# Mutating a minibinder against a Bacillota helix-turn-helix protein

The target, a helix-turn-helix domain-containing protein from Bacillota (possibly one domain of it): MRLSEEDKKCIKILYRNGLNVKETEKLLNNDFSKDAIKKHIYRHLNEFRNEHIINISLNKNKLKKEFKNIIKNNF

The starting design, an 85-residue minibinder: SIAKLLKSRLPRSIKRAMKMLAKADPDDDEELDEIMSEISILLVLLRIVSPEGDKKFVRKAEKVVKAIMKAAAKKWGIDDDDDDD

Here is the predicted structure of the unmutated complex.
Amino acid sequence: MRLSEEDKKCIKILYRNGLNVKETEKLLNNDFSKDAIKKHIYRHLNEFRNEHIINISLNKNKLKKEFKNIIKNNF
Amino acid sequence: SIAKLLKSRLPRSIKRAMKMLAKADPDDDEELDEIMSEISILLVLLRIVSPEGDKKFVRKAEKVVKAIMKAAAKKWGIDDDDDDD
Repeated sequence: MRLSEEDKKCIKILYRNGLNVKETEKLLNNDFSKDAIKKHIYRHLNEFRNEHIINISLNKNKLKKEFKNIIKNNF
Repeated sequence: SIAKLLKSRLPRSIKRAMKMLAKADPDDDEELDEIMSEISILLVLLRIVSPEGDKKFVRKAEKVVKAIMKAAAKKWGIDDDDDDD
């Protein structure tokens, strides 16, 4: 399968939100290879690399916070 | 729209996380890392979908994700981290 314009837009949004290639492939239903996703990121999304890195950290912190909230509210 | 496409992926991602959780060995830290990654993916999807999504669908999905997180906390003994385990 070739990357559609819709697939490219999804990869861009997911990358900007801190998802890696493996996570992105899981969400896009394996319609194309990890290699295609990786090449698209490398070739076209370099300007979002800092946002990607920041959001990796924010996602980890959000995960910790949400678990703390779940435990507090249910125990 | 992109939010609509990602909304359509949310049920499949939830099912994947539930399957992993049901089969996971609580003594296997690699499976814990995988579940934590899946939960993080679900939280990101909810963040993207929530502003544009059907409120009923979003609320249902949030409840399911919270249930997954509760089950993971019980299975791996995750507690309130104000104190160390």

The site lay mostly on target helices. On one side, the target's C10, I13, L14, L19 and L27 offered a nonpolar surface, bordered by E6, N17, E23 and K26, which met helices 1 and 2 of the binder. On the other, the target's L63, F67, I70 and I71, flanked by K64 and K68, met helices 2 and 3 and the binder's aspartate-rich tail.

All structures and binding outcomes described here were computed rather than measured.

1. D83F, in the binder's tail, gave a variant predicted to bind tighter than the starting design. The aspartate had made no lasting contact, whereas the phenylalanine settled against the target's K64, F67 and K68. An aromatic ring can cover both another ring and the hydrocarbon stems of lysines, which probably outweighed the loss of a salt bridge between binder D82 and target K68. The mutation was carried forward.

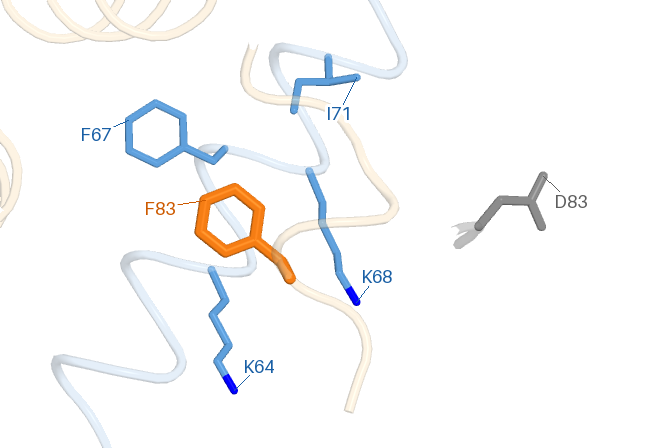
D83F beside target K64, F67, K68 and I71, with the old binder laid onto the new pose, the old side chain in gray, the new one in orange and target residues in blue. Dashes in these pictures mark polar contacts in a single prediction; the text goes by what most predictions agree on, which may be fewer bonds.

2. I2V in helix 1 and I41V in helix 2 made the modelled binder stickier than the best design so far. Each trimmed one carbon from a branched side chain. V2 still touched target K9, C10 and I13, while position 41 kept target E23 and traded L27 for L19. Binder R9 gained a hydrogen bond to the backbone of target L28, and binder R47 lost one to the backbone of target N17. The smaller residues may have let the helices seat differently, though neither could be credited alone. Both were kept.

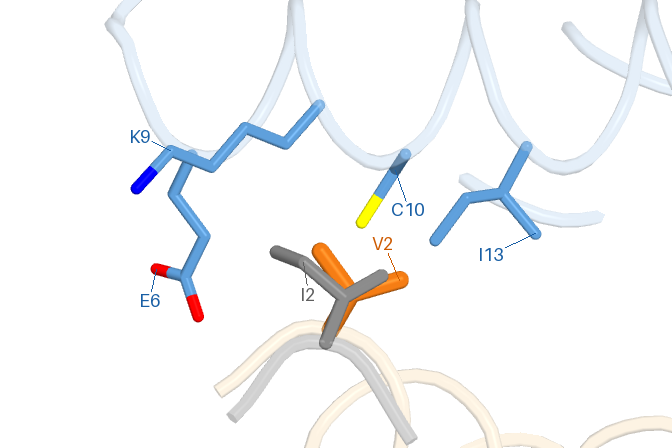
I2V with target E6, K9, C10 and I13.

3. Against the best design so far, the variant with L6V in helix 1 and R47L in helix 2 lost heavily on predicted affinity. L6 had rested on target L14, and R47 had hydrogen-bonded to target N17 and N59. Neither replacement held a steady contact. Valine has less reach than leucine, and a leucine side chain cannot hydrogen-bond to asparagine, so either mutation could have done the damage. Both were discarded.

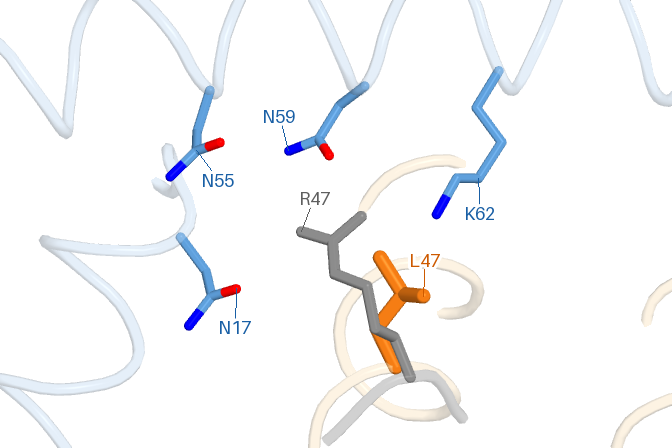
R47L with target N17, N55, N59 and K62.

4. In terms of predicted binding, S1R at the N-terminus and I39L in helix 2 made the binder inferior to the best design so far. Position 1 only grazed target E6 with either side chain. Position 39 switched from target L63 to F67, suggesting that the placement of a branch could matter even at equal size, although S1R was not ruled out. The pair was dropped.

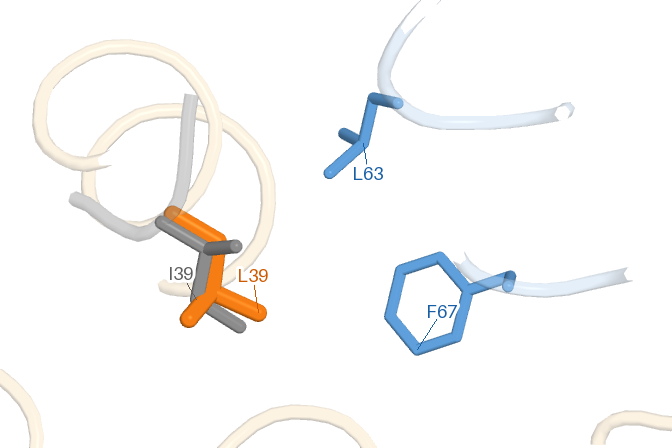
I39L with target L63 and F67.

5. V2M in helix 1 and K66V in helix 3 had a roughly neutral influence on computed binding. Methionine met the same target residues as valine, K9, C10 and I13, and V66 leaned on target I70, which the lysine had only brushed. Elsewhere, binder V41 gained target L27, but binder I48 lost target I13, and polar links from binder R9 and D84 disappeared. Gains and losses may have cancelled. Neither mutation was kept.

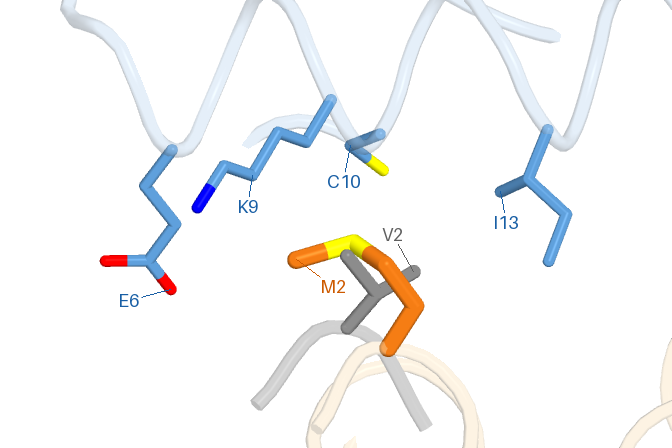
V2M with target E6, K9, C10 and I13.

6. With V2L and R16H, both in helix 1, the variant was predicted to bind more weakly than the best design so far. L2 held target K9 and C10 but not I13, which also lost its contact with binder I48. H16 scarcely reached target K26, against which the longer arginine had lain. Thinner packing at either spot was a plausible cause, and the variant was set aside.

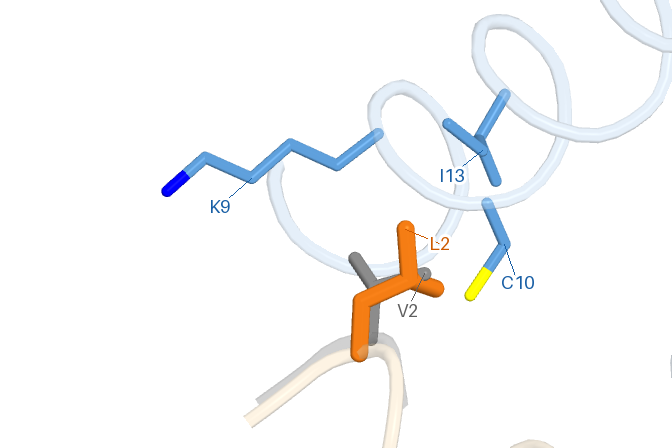
V2L with target K9, C10 and I13.

7. R9M in helix 1 and K70I in helix 3 rendered the modelled binder stickier than the best design so far. R9 had hydrogen-bonded to the backbone of target L27 and L28. Methionine gave up those bonds and lay among target C10, L14 and L27, a nonpolar group well suited to a flexible, uncharged side chain. Binder position 70 touched target I70 and N74 both before and after. The start of helix 1 also rearranged its contacts, and the backbone of binder S1 gained a hydrogen bond to target E6. Better nonpolar matching was a likely explanation, but the two mutations were not separated. Both were carried forward.

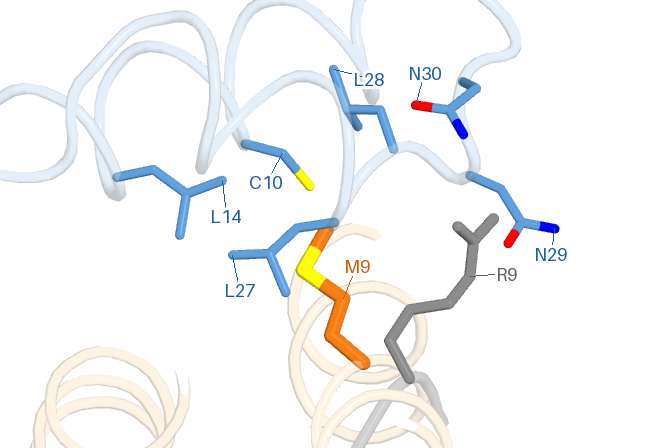
R9M with target C10, L14, L27, L28, N29 and N30.

8. Against the best design so far, S40R in helix 2 roughly tied on predicted affinity. The serine had only skimmed target N59 and L63, while the arginine lay against N59 and formed a salt bridge with target E23. Stripping water from charges and immobilizing a long side chain both cost energy, which may have used up the benefit. Serine stayed.

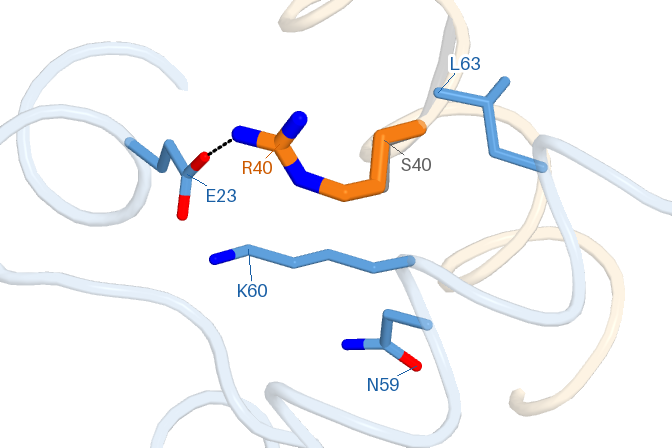
S40R with target E23, N59, K60 and L63.

9. M36L in helix 2 and D80E in the tail left expected binding on par with the best design so far. Position 36 kept target F67 but let go of L63, and the longer E80 made firmer contact with target K68. The salt bridge from binder E38 to target K26 was lost. These exchanges apparently amounted to little, and neither mutation was adopted.

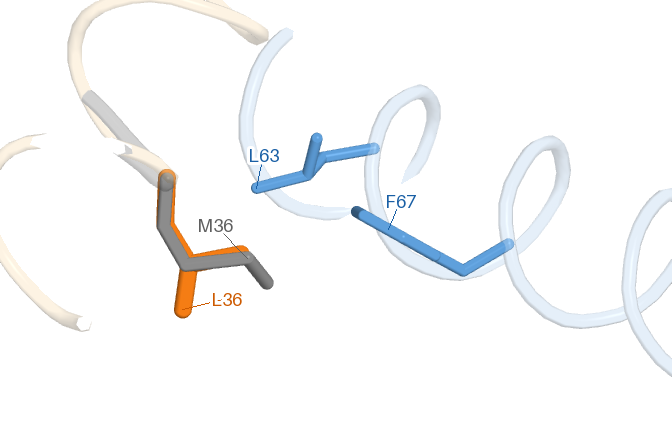
M36L with target L63 and F67.

10. M36V and I39W, a turn apart on helix 2, strongly disfavored predicted binding relative to the best design so far. Both original residues had covered target L63 and F67. Afterwards, V36 hardly reached L63 and W39 met only F67. Distant hydrogen bonds, from binder R47 to the backbone of target N17 and from the backbone of binder F83 to target K64, also went. A short residue beside a very bulky one may have upset the fit across the interface. Both were rejected.

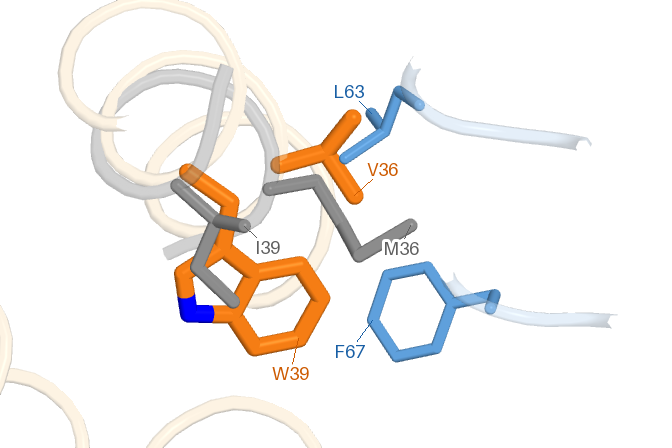
I39W and M36V with target L63 and F67.

11. The variant with L5R in helix 1 and S40R in helix 2 was predicted to bind about the same as the best design so far. R5 preserved leucine's contacts with target E6 and C10 and added salt bridges to E6 and D7, while R40 again paired with target E23. Binder S1 lost its hydrogen bond to target E6. Since S40R alone had been neutral, L5R seemed to add little too. Neither was kept.

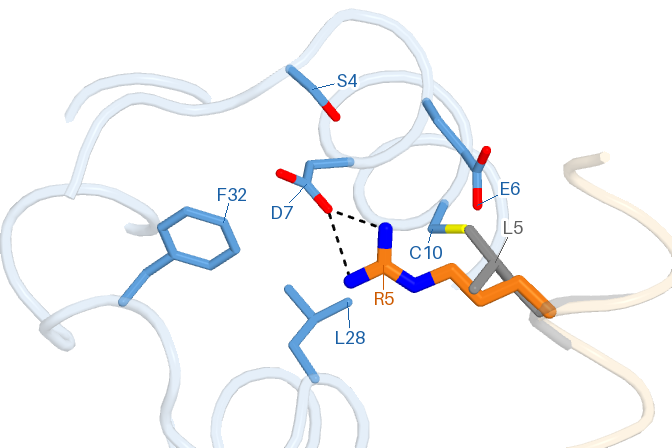
L5R with target S4, E6, D7, C10, L28 and F32.

12. M36L in helix 2 and D85N at the tail's tip made the modelled binder no more or less sticky than the best design so far. L36 again held target F67 without L63, and N85 just brushed target K64, where aspartate had had no stable partner. Leucine appeared to be an adequate substitute at position 36, but the design stayed as it was.

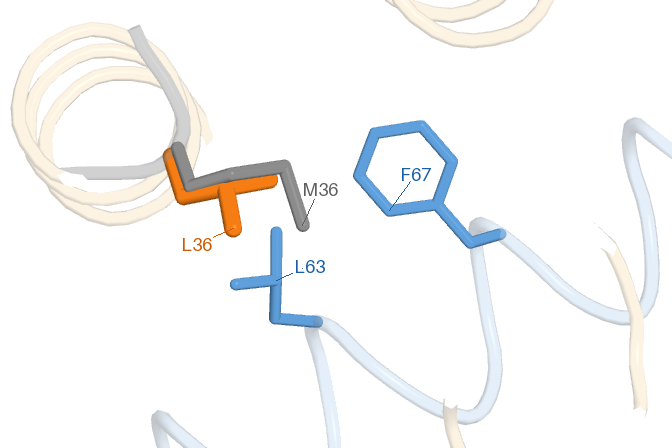
M36L with target L63 and F67.

13. Against the best design so far, L43A with L45R, both in helix 2, lost by a wide margin on predicted affinity. L43 had sat against target L63 and E66, and L45 against target L27. The variant could not be placed reliably on the target, so its contacts were unknown. Alanine presumably removed packing on one side of the site, and arginine may have brought a charge onto nonpolar surface on the other. Both leucines were retained.

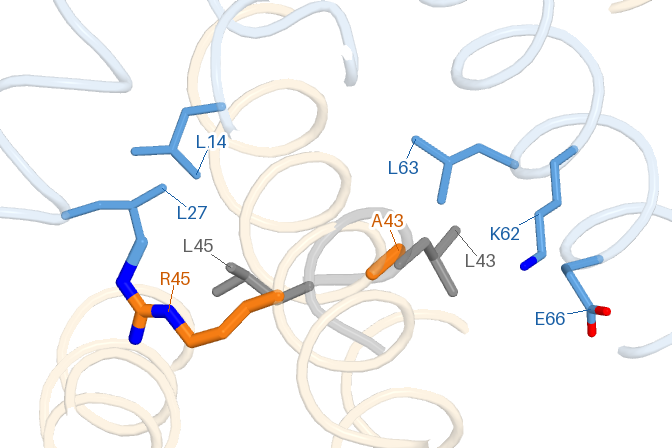
L45R and L43A with target L14, L27, K62, L63 and E66.

14. In terms of computed binding, D85N alone put the binder level with the best design so far. Neither side chain at this last tail position engaged the target steadily, which fitted the indifference to losing its charge. The mutation was not taken up.

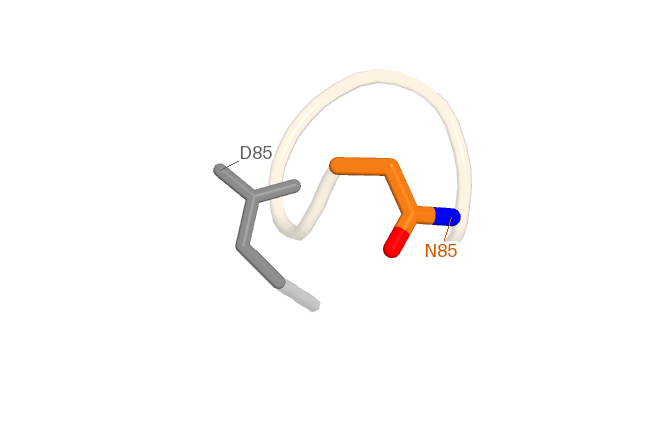
D85N, with no target residue close enough to be drawn.

15. D80R and F83L in the tail had little influence on predicted binding compared with the best design so far. R80 only grazed target I71 and K72. L83 lost the ring's contact and the backbone hydrogen bond with target K64, but lay against F67 and K68. This suggested that a sizeable nonpolar residue at position 83 could serve without being aromatic. D80 and F83 remained.

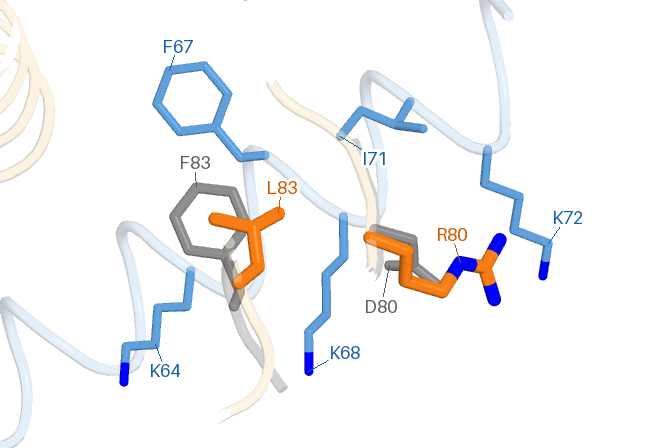
F83L and D80R with target K64, F67, K68, I71 and K72.

16. E52M in helix 2 and I78L in the loop after helix 3 gave a variant predicted to bind tighter than the best design so far. Position 52 had no persistent target contact in either form. L78 only brushed target F67 and I71, whereas I78 had packed against F67, and binder F83 lost its backbone hydrogen bond to target K64. The contacts did not explain the improvement. Both mutations were carried forward.

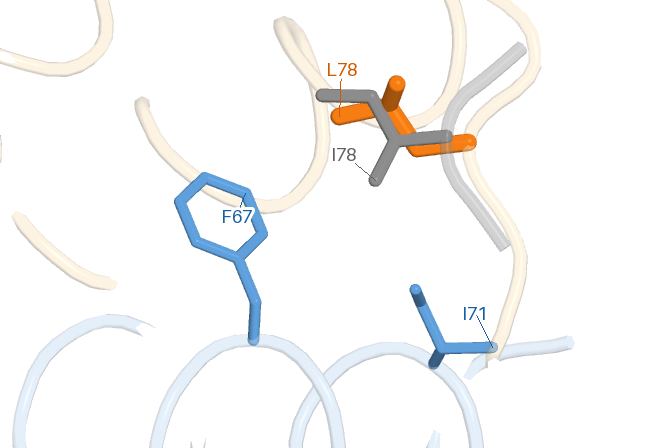
I78L with target F67 and I71.

17. L5R in helix 1 and D85N in the tail left the modelled binder about as sticky as the best design so far. R5 again formed salt bridges with target E6 and D7, and binder S1 again lost its bond to E6. In this background, binder D85 had a salt bridge to target K64, which asparagine replaced with a hydrogen bond. The polar interactions seemed to trade evenly, and neither mutation was kept.

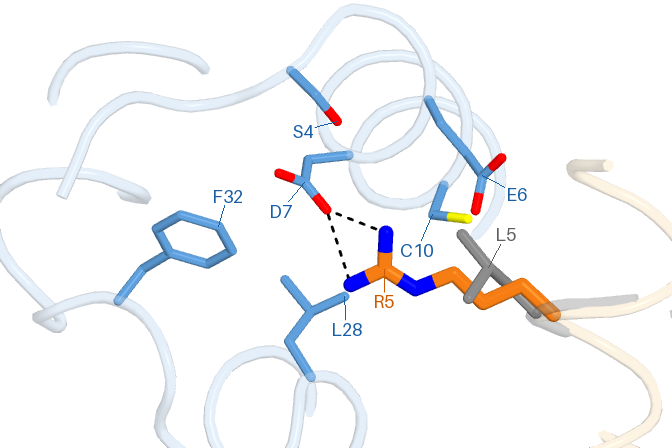
L5R with target S4, E6, D7, C10, L28 and F32.

18. Against the best design so far, S40R in helix 2 with M69Q in helix 3 roughly tied on predicted affinity. R40 paired with target E23, but binder S37 lost its hydrogen bond to that glutamate, so one partner may simply have displaced another. Glutamine, similar in length to methionine, kept target F67 and I70 while losing E66. The variant was not adopted.

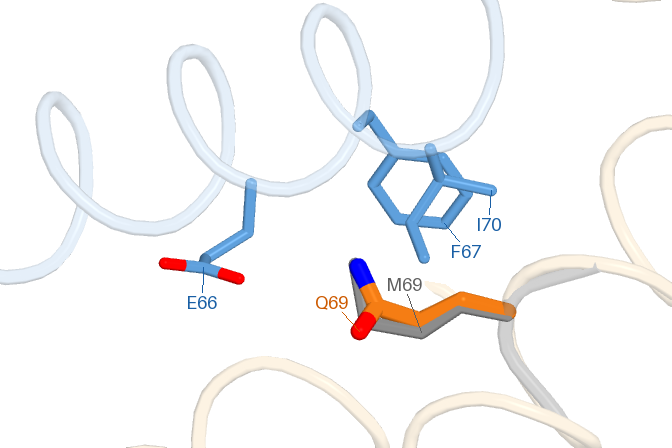
M69Q with target E66, F67 and I70.

The best design overall was variant 16, carrying I2V, R9M, I41V, E52M, K70I, I78L and D83F. It was predicted to bind far better than the starting design, and its interface was modelled with confidence.

Its sequence: SVAKLLKSMLPRSIKRAMKMLAKADPDDDEELDEIMSEISVLLVLLRIVSPMGDKKFVRKAEKVVKAIMIAAAKKWGLDDDDFDD

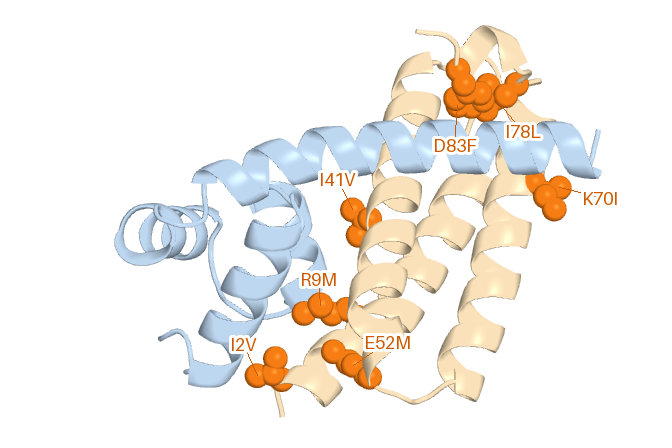
The whole final complex, with the target in pale blue, the binder in pale orange and the side chains that differ from the start as orange spheres.

For this target, the predictions favored well-fitted nonpolar side chains on both sides of the site. Around target C10, I13, L14 and L27, that meant binder L5, L6, M9, L45 and I48, with compact valines at positions 2 and 41. Around target L63, F67 and I70, it meant methionine or leucine at binder position 36, isoleucine at 39 and 70, leucine at 43, methionine or glutamine at 69, and phenylalanine or leucine at 83. Between the two sides, binder R47 supplied hydrogen bonds to target N17 and N59. Only D83F was isolated as a gain, so the other preferences rested on paired mutations or modelled contacts.

The predictions argued most strongly against shortening binder L6 while removing R47, reshaping positions 36 and 39 with valine and tryptophan, and replacing L43 and L45 with alanine and arginine. S1R with I39L and V2L with R16H were also disfavored. Extra salt bridges from binder positions 5 and 40 were tolerated but brought no predicted gain, so the computed results favored covering the target's nonpolar surface over pairing more of its charges.